# Tuning a helical minibinder against FAM136A

The binder in this series covers a long, mostly helical face of Protein FAM136A from Multicrustacea. Hydrophobic side chains from several target helices line this surface, bordered by glutamines and scattered charges. The 91-residue minibinder lays its third helix along it, with its second helix meeting one end.

Target sequence: MVDQAQHRIQEAMTTLIDDLDKEYLRGIQRSMHLCAAECCDRKDSSVDQVHRCIESCSTPLTQAQGFVQNELSQFQERLQRCVMVCQDRVRNQVTADTSESQDSSQRGSSFAMANSAGSFMRQAALGIGGVTVYKAEFEGCAMKCVDDHISLMPSIKKRIAGVLSKNT

Starting binder: GYKERMADLMNQTRDAIEDDDVDAAEAAFEALKELFDEFFRENPDSEDLGPILFRILLLFFKLVRFKLRMTLARMSGAGARRRARRRARRR

Structure prediction before any mutation:
Amino acid sequence: MVDQAQHRIQEAMTTLIDDLDKEYLRGIQRSMHLCAAECCDRKDSSVDQVHRCIESCSTPLTQAQGFVQNELSQFQERLQRCVMVCQDRVRNQVTADTSESQDSSQRGSSFAMANSAGSFMRQAALGIGGVTVYKAEFEGCAMKCVDDHISLMPSIKKRIAGVLSKNT
Amino acid sequence: GYKERMADLMNQTRDAIEDDDVDAAEAAFEALKELFDEFFRENPDSEDLGPILFRILLLFFKLVRFKLRMTLARMSGAGARRRARRRARRR
């Protein structure tokens, strides 16, 4: 599960970044280099003045990259929150089952015996395969988070592209 | 034991991220995943499997965010700009 989730997210991010570079960022980078070449043509400028000129040429690219990084960081934060909800849900399920088992420890009455038997069966199941059930439920929930958020990548790309195309 | 070794690899991953060392961070995290798989195979009933897996996934998200930052820096030539500025200051 960890390898599968890691691979899918990493592949999706790499593809998105490469697409944005080919379609937008590389053009902005080309403009930066042309600007820098003009700086080098300044015959009356000092070495320091030329270097400052070249450095200022990078501002549009730096801003575009910062925007891309911020958008993708927000995507990752949303995915992380989705996965954290999965853990909280599964932890609360285990805690509720444990509390129910403890409340059912009254063994002297027919109600307590029937309730204790049901609680004992759940506790035995948790003891034998409870960790495996927790892992499977968490993995299923986390993989759904991954699938749902990856399905949003075309929308994220379109929004980023809209912003980057205005700065070309 | 397994838990101590996994905690050490988690710390190695975090330390490599703080040092901007992509290769070390990836190597430590891959070793962590391999060790977790071994722990799971030998201890399929451990109550710690779920909590440890969650911590590994959180560390994975931190690693992905780190690699994104490093990739964008390399695409712009920011590393080359930093080295050029460092060389300029040394003159």

All structures and outcomes here are computed, so each ranking reflects a predicted interface rather than an experiment. Every variant is made from the baseline, the best design so far, and its substitutions carry forward only if it ranks higher.

## 1. F40N and L57R

Together, F40N and L57R are predicted to bind worse. In the baseline, binder F40 on helix 2 rests against target K135, while L57 on helix 3 sits among target M1, V2 and F138. The variant cannot be placed reliably. A charge in that hydrophobic patch is a plausible cause, though neither substitution is tested alone.

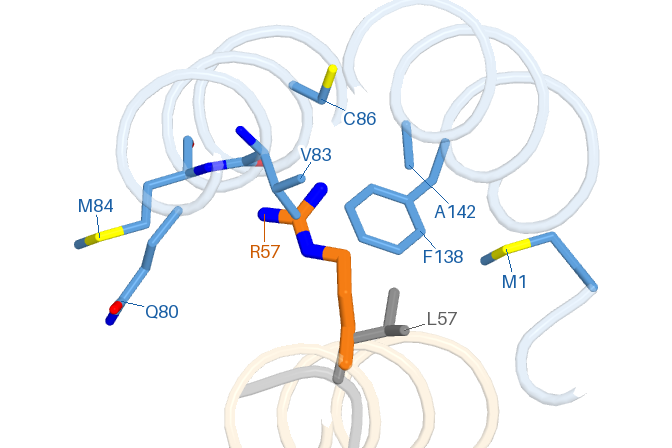
L57R overlaid on the baseline pose near target M1, V83 and F138, with the old side chain gray, the new one orange and target residues blue. Here and below, any dashes link polar atoms that lie close in one sampled model; only those that persist from model to model count as bonds in the text.

## 2. S76M

S76M leaves the ranking about the same. Near the end of helix 3, serine only grazes target L61 and Q65, whereas methionine packs against both and reaches M32. Binder F29 and F36 lose contacts elsewhere, which may offset the gain.

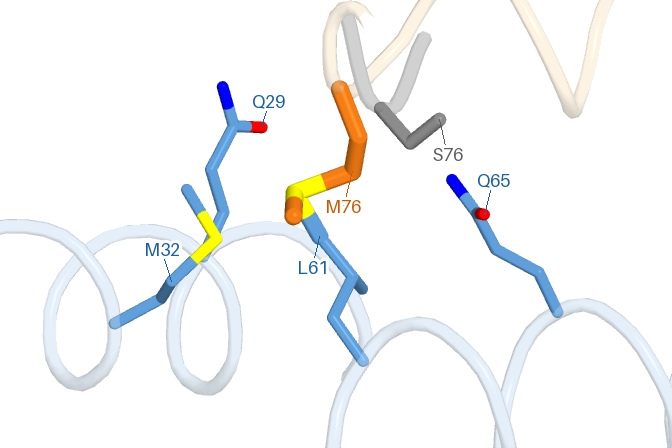
S76M with target Q29, M32, L61 and Q65.

## 3. P44H

P44H makes little difference to predicted binding. Either side chain at this binder loop position only brushes target V131. Elsewhere, binder V64 gains target M13, while some packing on target V131 and K135 disappears.

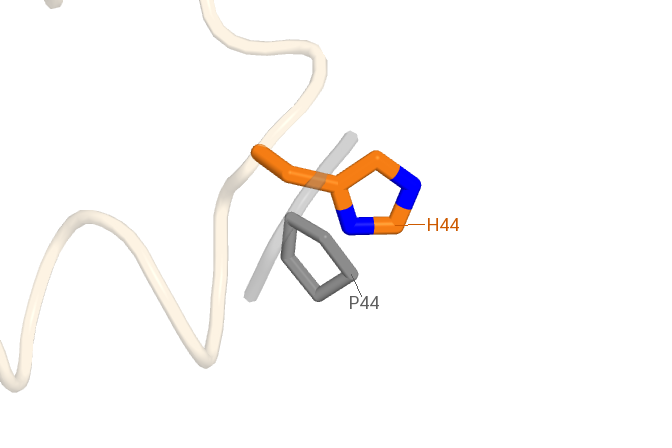
P44H, with no target residue near enough to draw.

## 4. F61Y and R65L

The variant carrying F61Y and R65L ranks lower. Baseline F61 nestles against target L79, Q80 and V83, and binder R65 hydrogen-bonds to that same Q80. Tyrosine brings a hydroxyl to a largely nonpolar site, and leucine cannot make arginine's hydrogen bond. Either could hurt, but the variant's pose is too uncertain to tell.

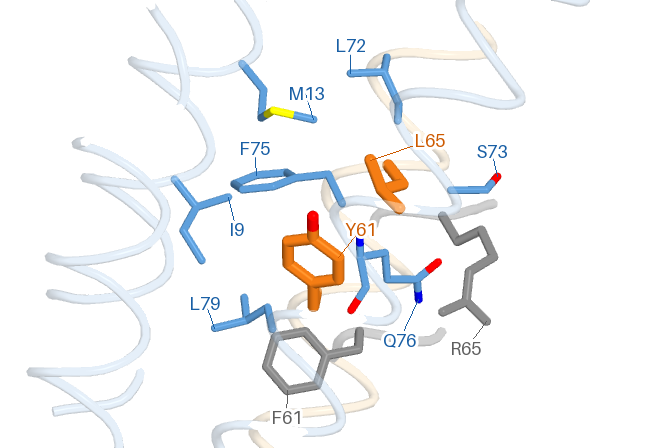
F61Y and R65L with target I9, L72, Q76 and L79.

## 5. F60L

F60L is predicted to bind far better and becomes the baseline. Phenylalanine contacts target Q6 and I9, while leucine contacts A5 and Q6. Along helix 3, binder V64 picks up target I9, F61 reaches target Q76, and R65 hydrogen-bonds to target S73. The smaller side chain probably lets the helix settle more snugly.

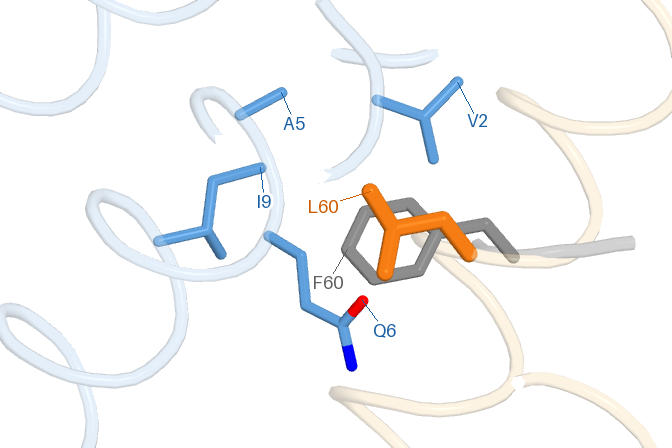
F60L beside target V2, A5, Q6 and I9.

## 6. S46D and V64R

Combining S46D with V64R is predicted to destabilize the complex greatly. Binder S46, in a loop, hardly reaches target V131, but V64 sits directly against target I9 and Q10. No dependable pose emerges for the variant. Forcing a long, charged arginine into valine's space seems the likelier problem, although the aspartate may contribute.

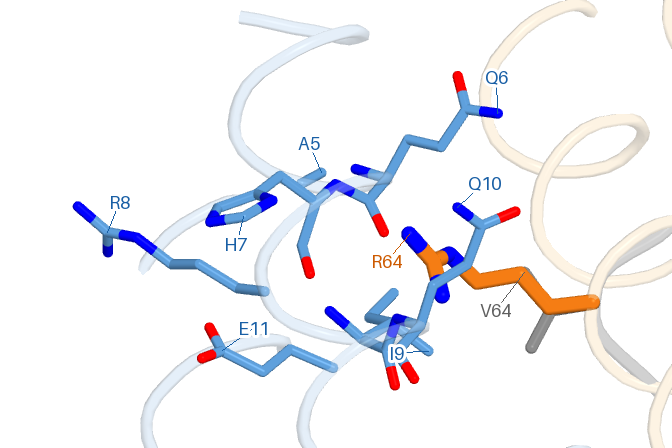
V64R overlaid on the baseline pose near target Q6, I9 and Q10.

## 7. F54A and L58I

With F54A and L58I, the design ranks higher, and both are kept. Binder F54 touches target V83, M84, Q87 and F138, of which alanine retains only F138. Position 58 stays on target Q80. Meanwhile, binder L57, V64 and R65 gain packing on target V2, M13 and L72, respectively, though F61 and M75 shed contacts. The pair may trade local bulk for a better fit along the helix.

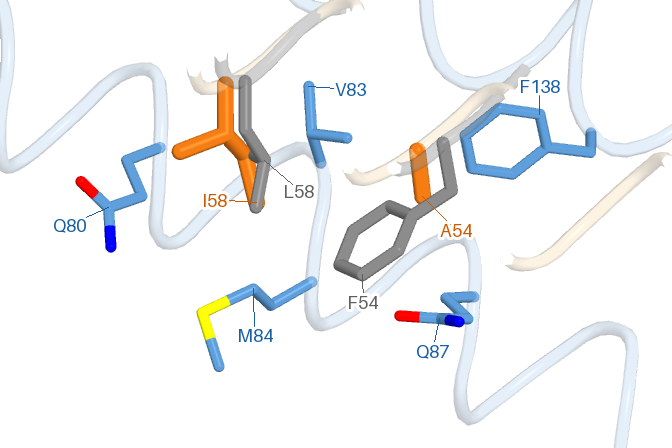
F54A and L58I with target Q80, V83, M84, Q87 and F138.

## 8. L68F and L72K

L68F plus L72K ranks far lower. Binder L68 contacts target M13, I17 and L72, but phenylalanine keeps only I17. The binder's own L72 packs against target I17 and V68 and makes a backbone hydrogen bond to Q65, whereas lysine merely skims Q65. The pose shifts, suggesting that this hydrophobic stretch cannot accommodate the combined bulk and charge.

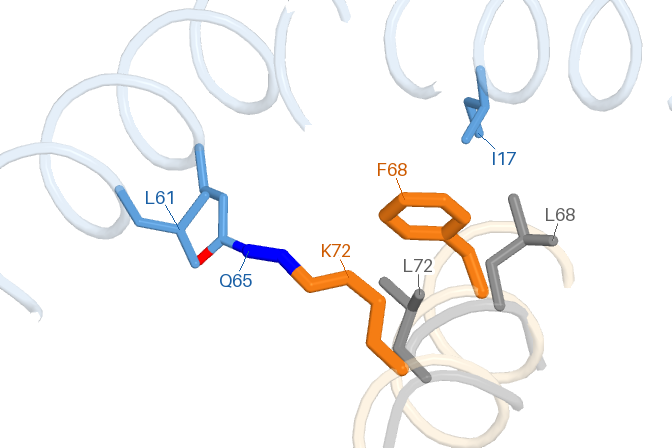
L68F and L72K near target I17, L61 and Q65, with the old binder overlaid on the new pose.

## 9. R69A

Predicted binding holds steady with R69A. Alanine still touches target Q69 and adds a backbone hydrogen bond to it, while binder V64 and L68 lose some packing. Arginine's length and charge appear dispensable here.

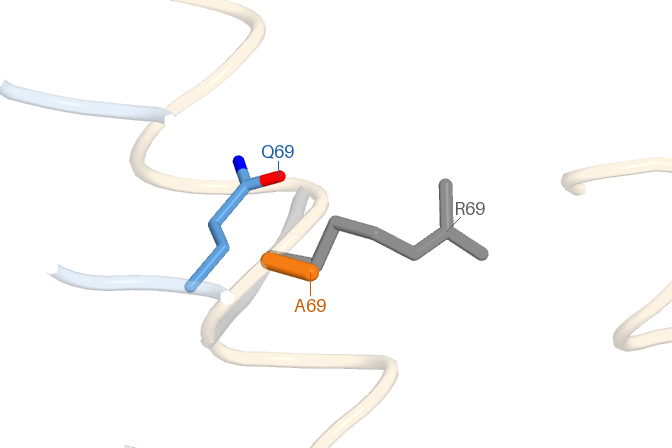
R69A beside target Q69.

## 10. R69L and M75F

R69L and M75F together rank level with the baseline. Leucine preserves the contact with target Q69. Binder M75 lies against target L25, Q29 and L61, with a backbone hydrogen bond to Q29, while phenylalanine scarcely reaches Q29. Those contacts late in helix 3 seem to contribute little.

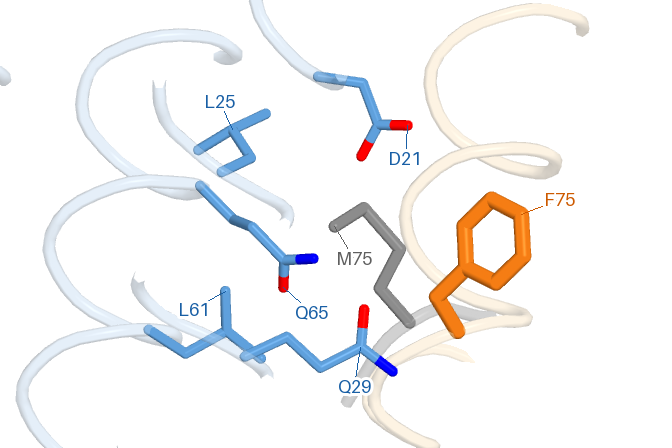
M75F with target D21, L25, Q29, L61 and Q65.

## 11. K33Q and P51N

The pairing of K33Q and P51N is predicted to bind far worse. On helix 2, K33 forms a salt bridge with target D3. Glutamine keeps the contacts with target V2 and Q6 but offers D3 only a hydrogen bond. Binder N51 gains a hydrogen bond to target Q87, while K67 loses one to target Q10. The missing salt bridge is a reasonable suspect, but replacing proline could also alter helix 3.

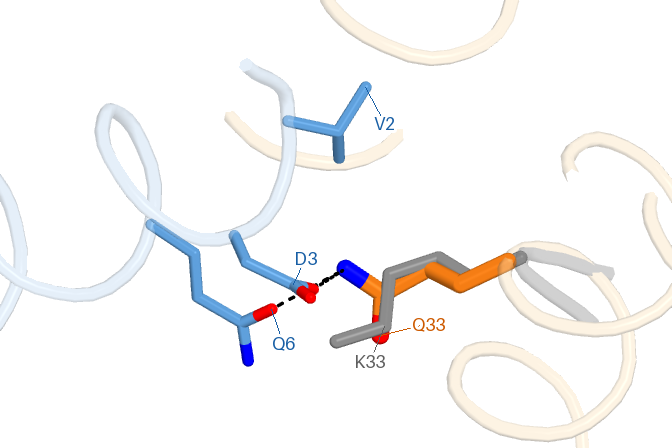
K33Q with target V2, D3 and Q6.

## 12. S46F

S46F has no appreciable effect on the ranking. Like serine, phenylalanine makes only glancing contact with target V131, so the ring apparently finds nothing to grip from this loop.

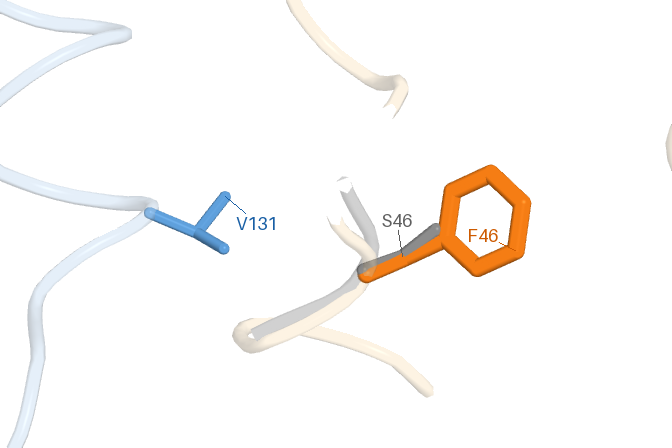
S46F beside target V131.

## 13. L57V and F61G

L57V with F61G ranks far below the baseline. Position 57 exchanges target M1, V2 and F138 for V83. Binder F61 fills a site formed by target I9, L79, Q80, V83 and V146, while glycine just grazes Q76. Lost hydrophobic packing probably explains the drop, and glycine may also weaken the helix.

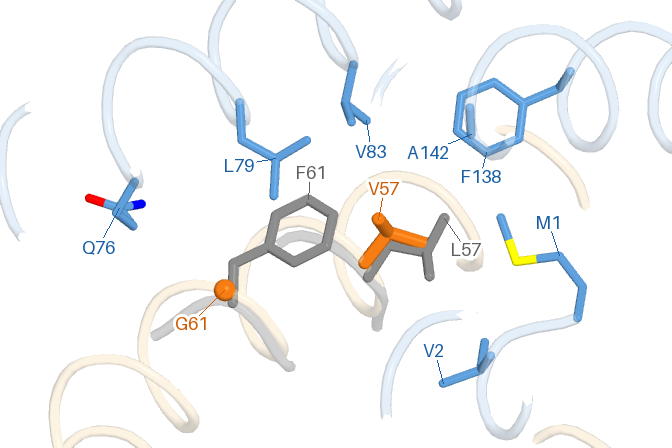
L57V and F61G with target M1, V2, L79, V83 and F138.

## 14. P44A

P44A is predicted to bind worse. Both residues lie at the fringe of target V131. Binder D37 now approaches the like-charged target D3, but the contacts offer no clear explanation, especially since histidine is tolerated here on an earlier baseline.

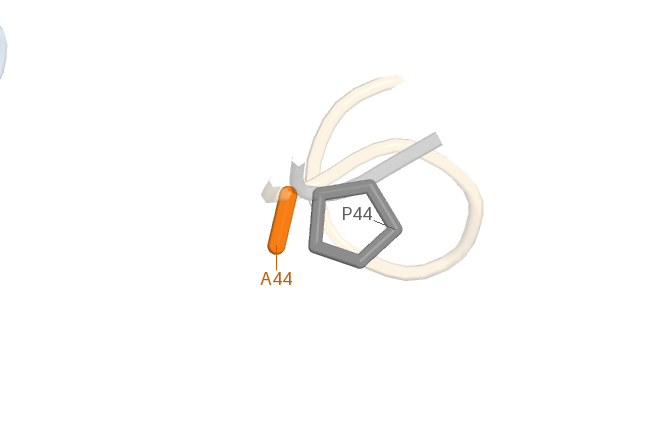
P44A, with no target residue within drawing range.

## 15. F61H

On its own, F61H is predicted to destabilize the complex severely. Histidine leaves phenylalanine's site around target I9, L79, V83 and V146 for M13, Q76 and H149, hydrogen-bonding to the last. The pose moves, and binder L53, A54 and L57 lose contacts. A polar ring seems a poor match for this hydrophobic site, even with a new hydrogen bond.

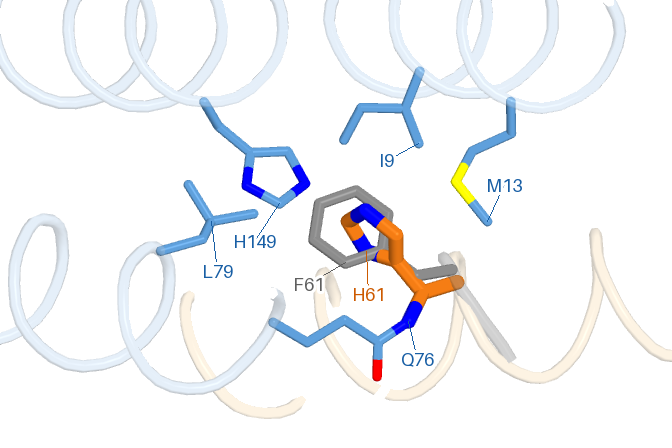
F61H near target I9, M13, Q76, L79 and H149, with the old binder overlaid on the new pose.

## 16. F40K and L68A

F40K and L68A are together predicted to stabilize the complex, and both join the baseline. Where F40 leans on target K135, lysine forms a salt bridge with target E139, despite K135's nearby positive charge. Binder A68 keeps target M13 and I17 but loses L72. The charge pair, the reduced bulk or both could account for the gain.

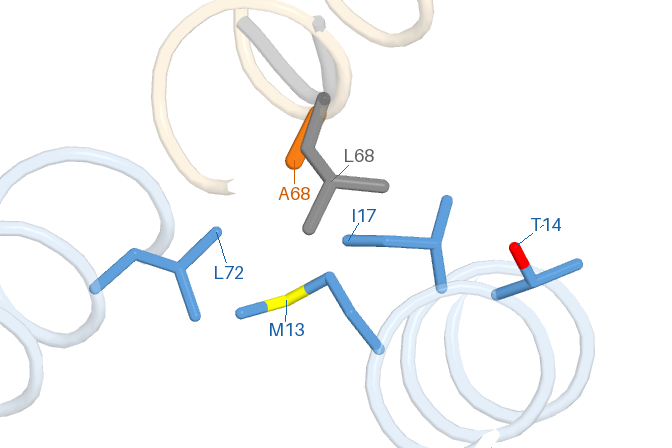
L68A with target M13, T14, I17 and L72.

## 17. K62S and K67S

The ranking is essentially unchanged by K62S and K67S. Binder S62 turns a faint contact with target Q76 into a hydrogen bond, while S67 gives up lysine's bond to target Q10. These polar contacts may cancel out, or may each matter little.

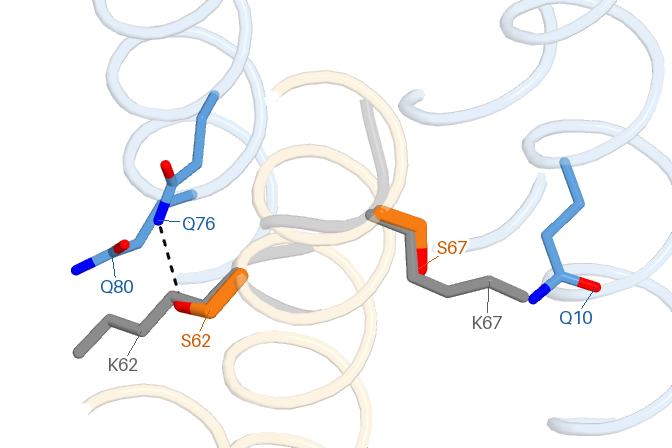
K62S and K67S with target Q10, Q76 and Q80.

## 18. K40H and P51Q

With K40H and P51Q, predicted binding stays about the same. Histidine replaces the salt bridge to target E139 with packing on K135, and position 51 still only brushes target Q87. That salt bridge therefore looks optional, perhaps because repulsion from K135 offsets it.

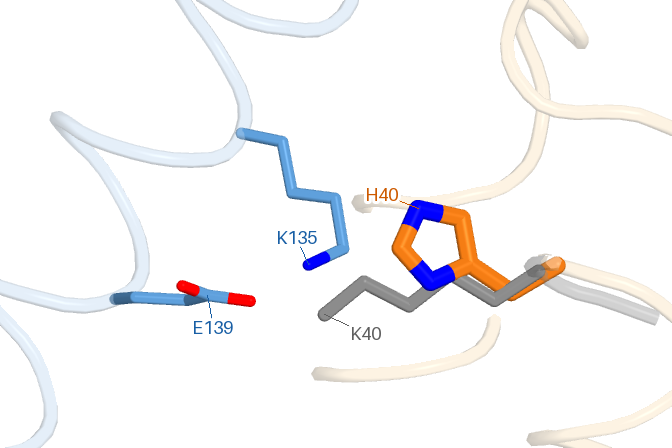
K40H with target K135 and E139.

## What this target wants

The best design is variant 16, which carries F40K, F54A, L58I, F60L and L68A. It ranks far above the start, and its interface is predicted with confidence.

Final binder: GYKERMADLMNQTRDAIEDDDVDAAEAAFEALKELFDEFKRENPDSEDLGPILARILILLFKLVRFKARMTLARMSGAGARRRARRRARRR

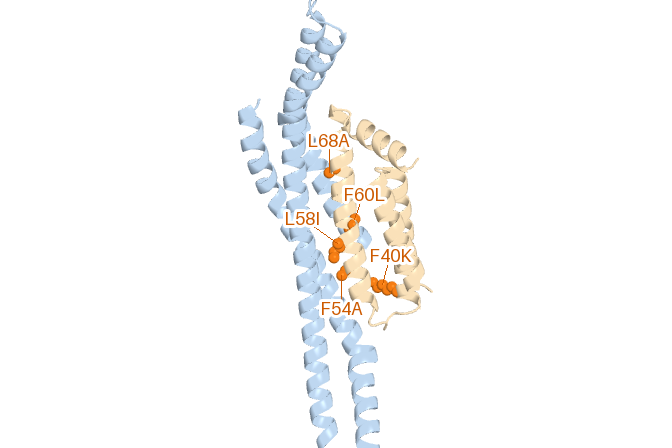
The final complex, with the target pale blue, the binder pale orange and side chains that differ from the start as orange spheres.

The predictions favor a hydrophobic stripe on binder helix 3. Its clearest anchor is F61, set among target I9, L79, V83 and V146. Paired substitutions also point to L57 against target M1 and F138, V64 against target I9 and M13, and L72 against target I17 and V68.

Around those anchors, smaller side chains fare well. Leucine clearly outranks phenylalanine at binder position 60, and alanines at 54 and 68 each belong to a favorable pair. On helix 2, the predictions support keeping K33 opposite target D3, while position 40 accepts lysine or histidine.

Avoid charged residues at binder positions 57, 64 and 72, and polar rings or glycine at 61, since every variant containing one ranks lower. Extra bulk in the loop at 44 and 46, or at 75 and 76, brings no predicted benefit, and alanine at 44 is disfavored.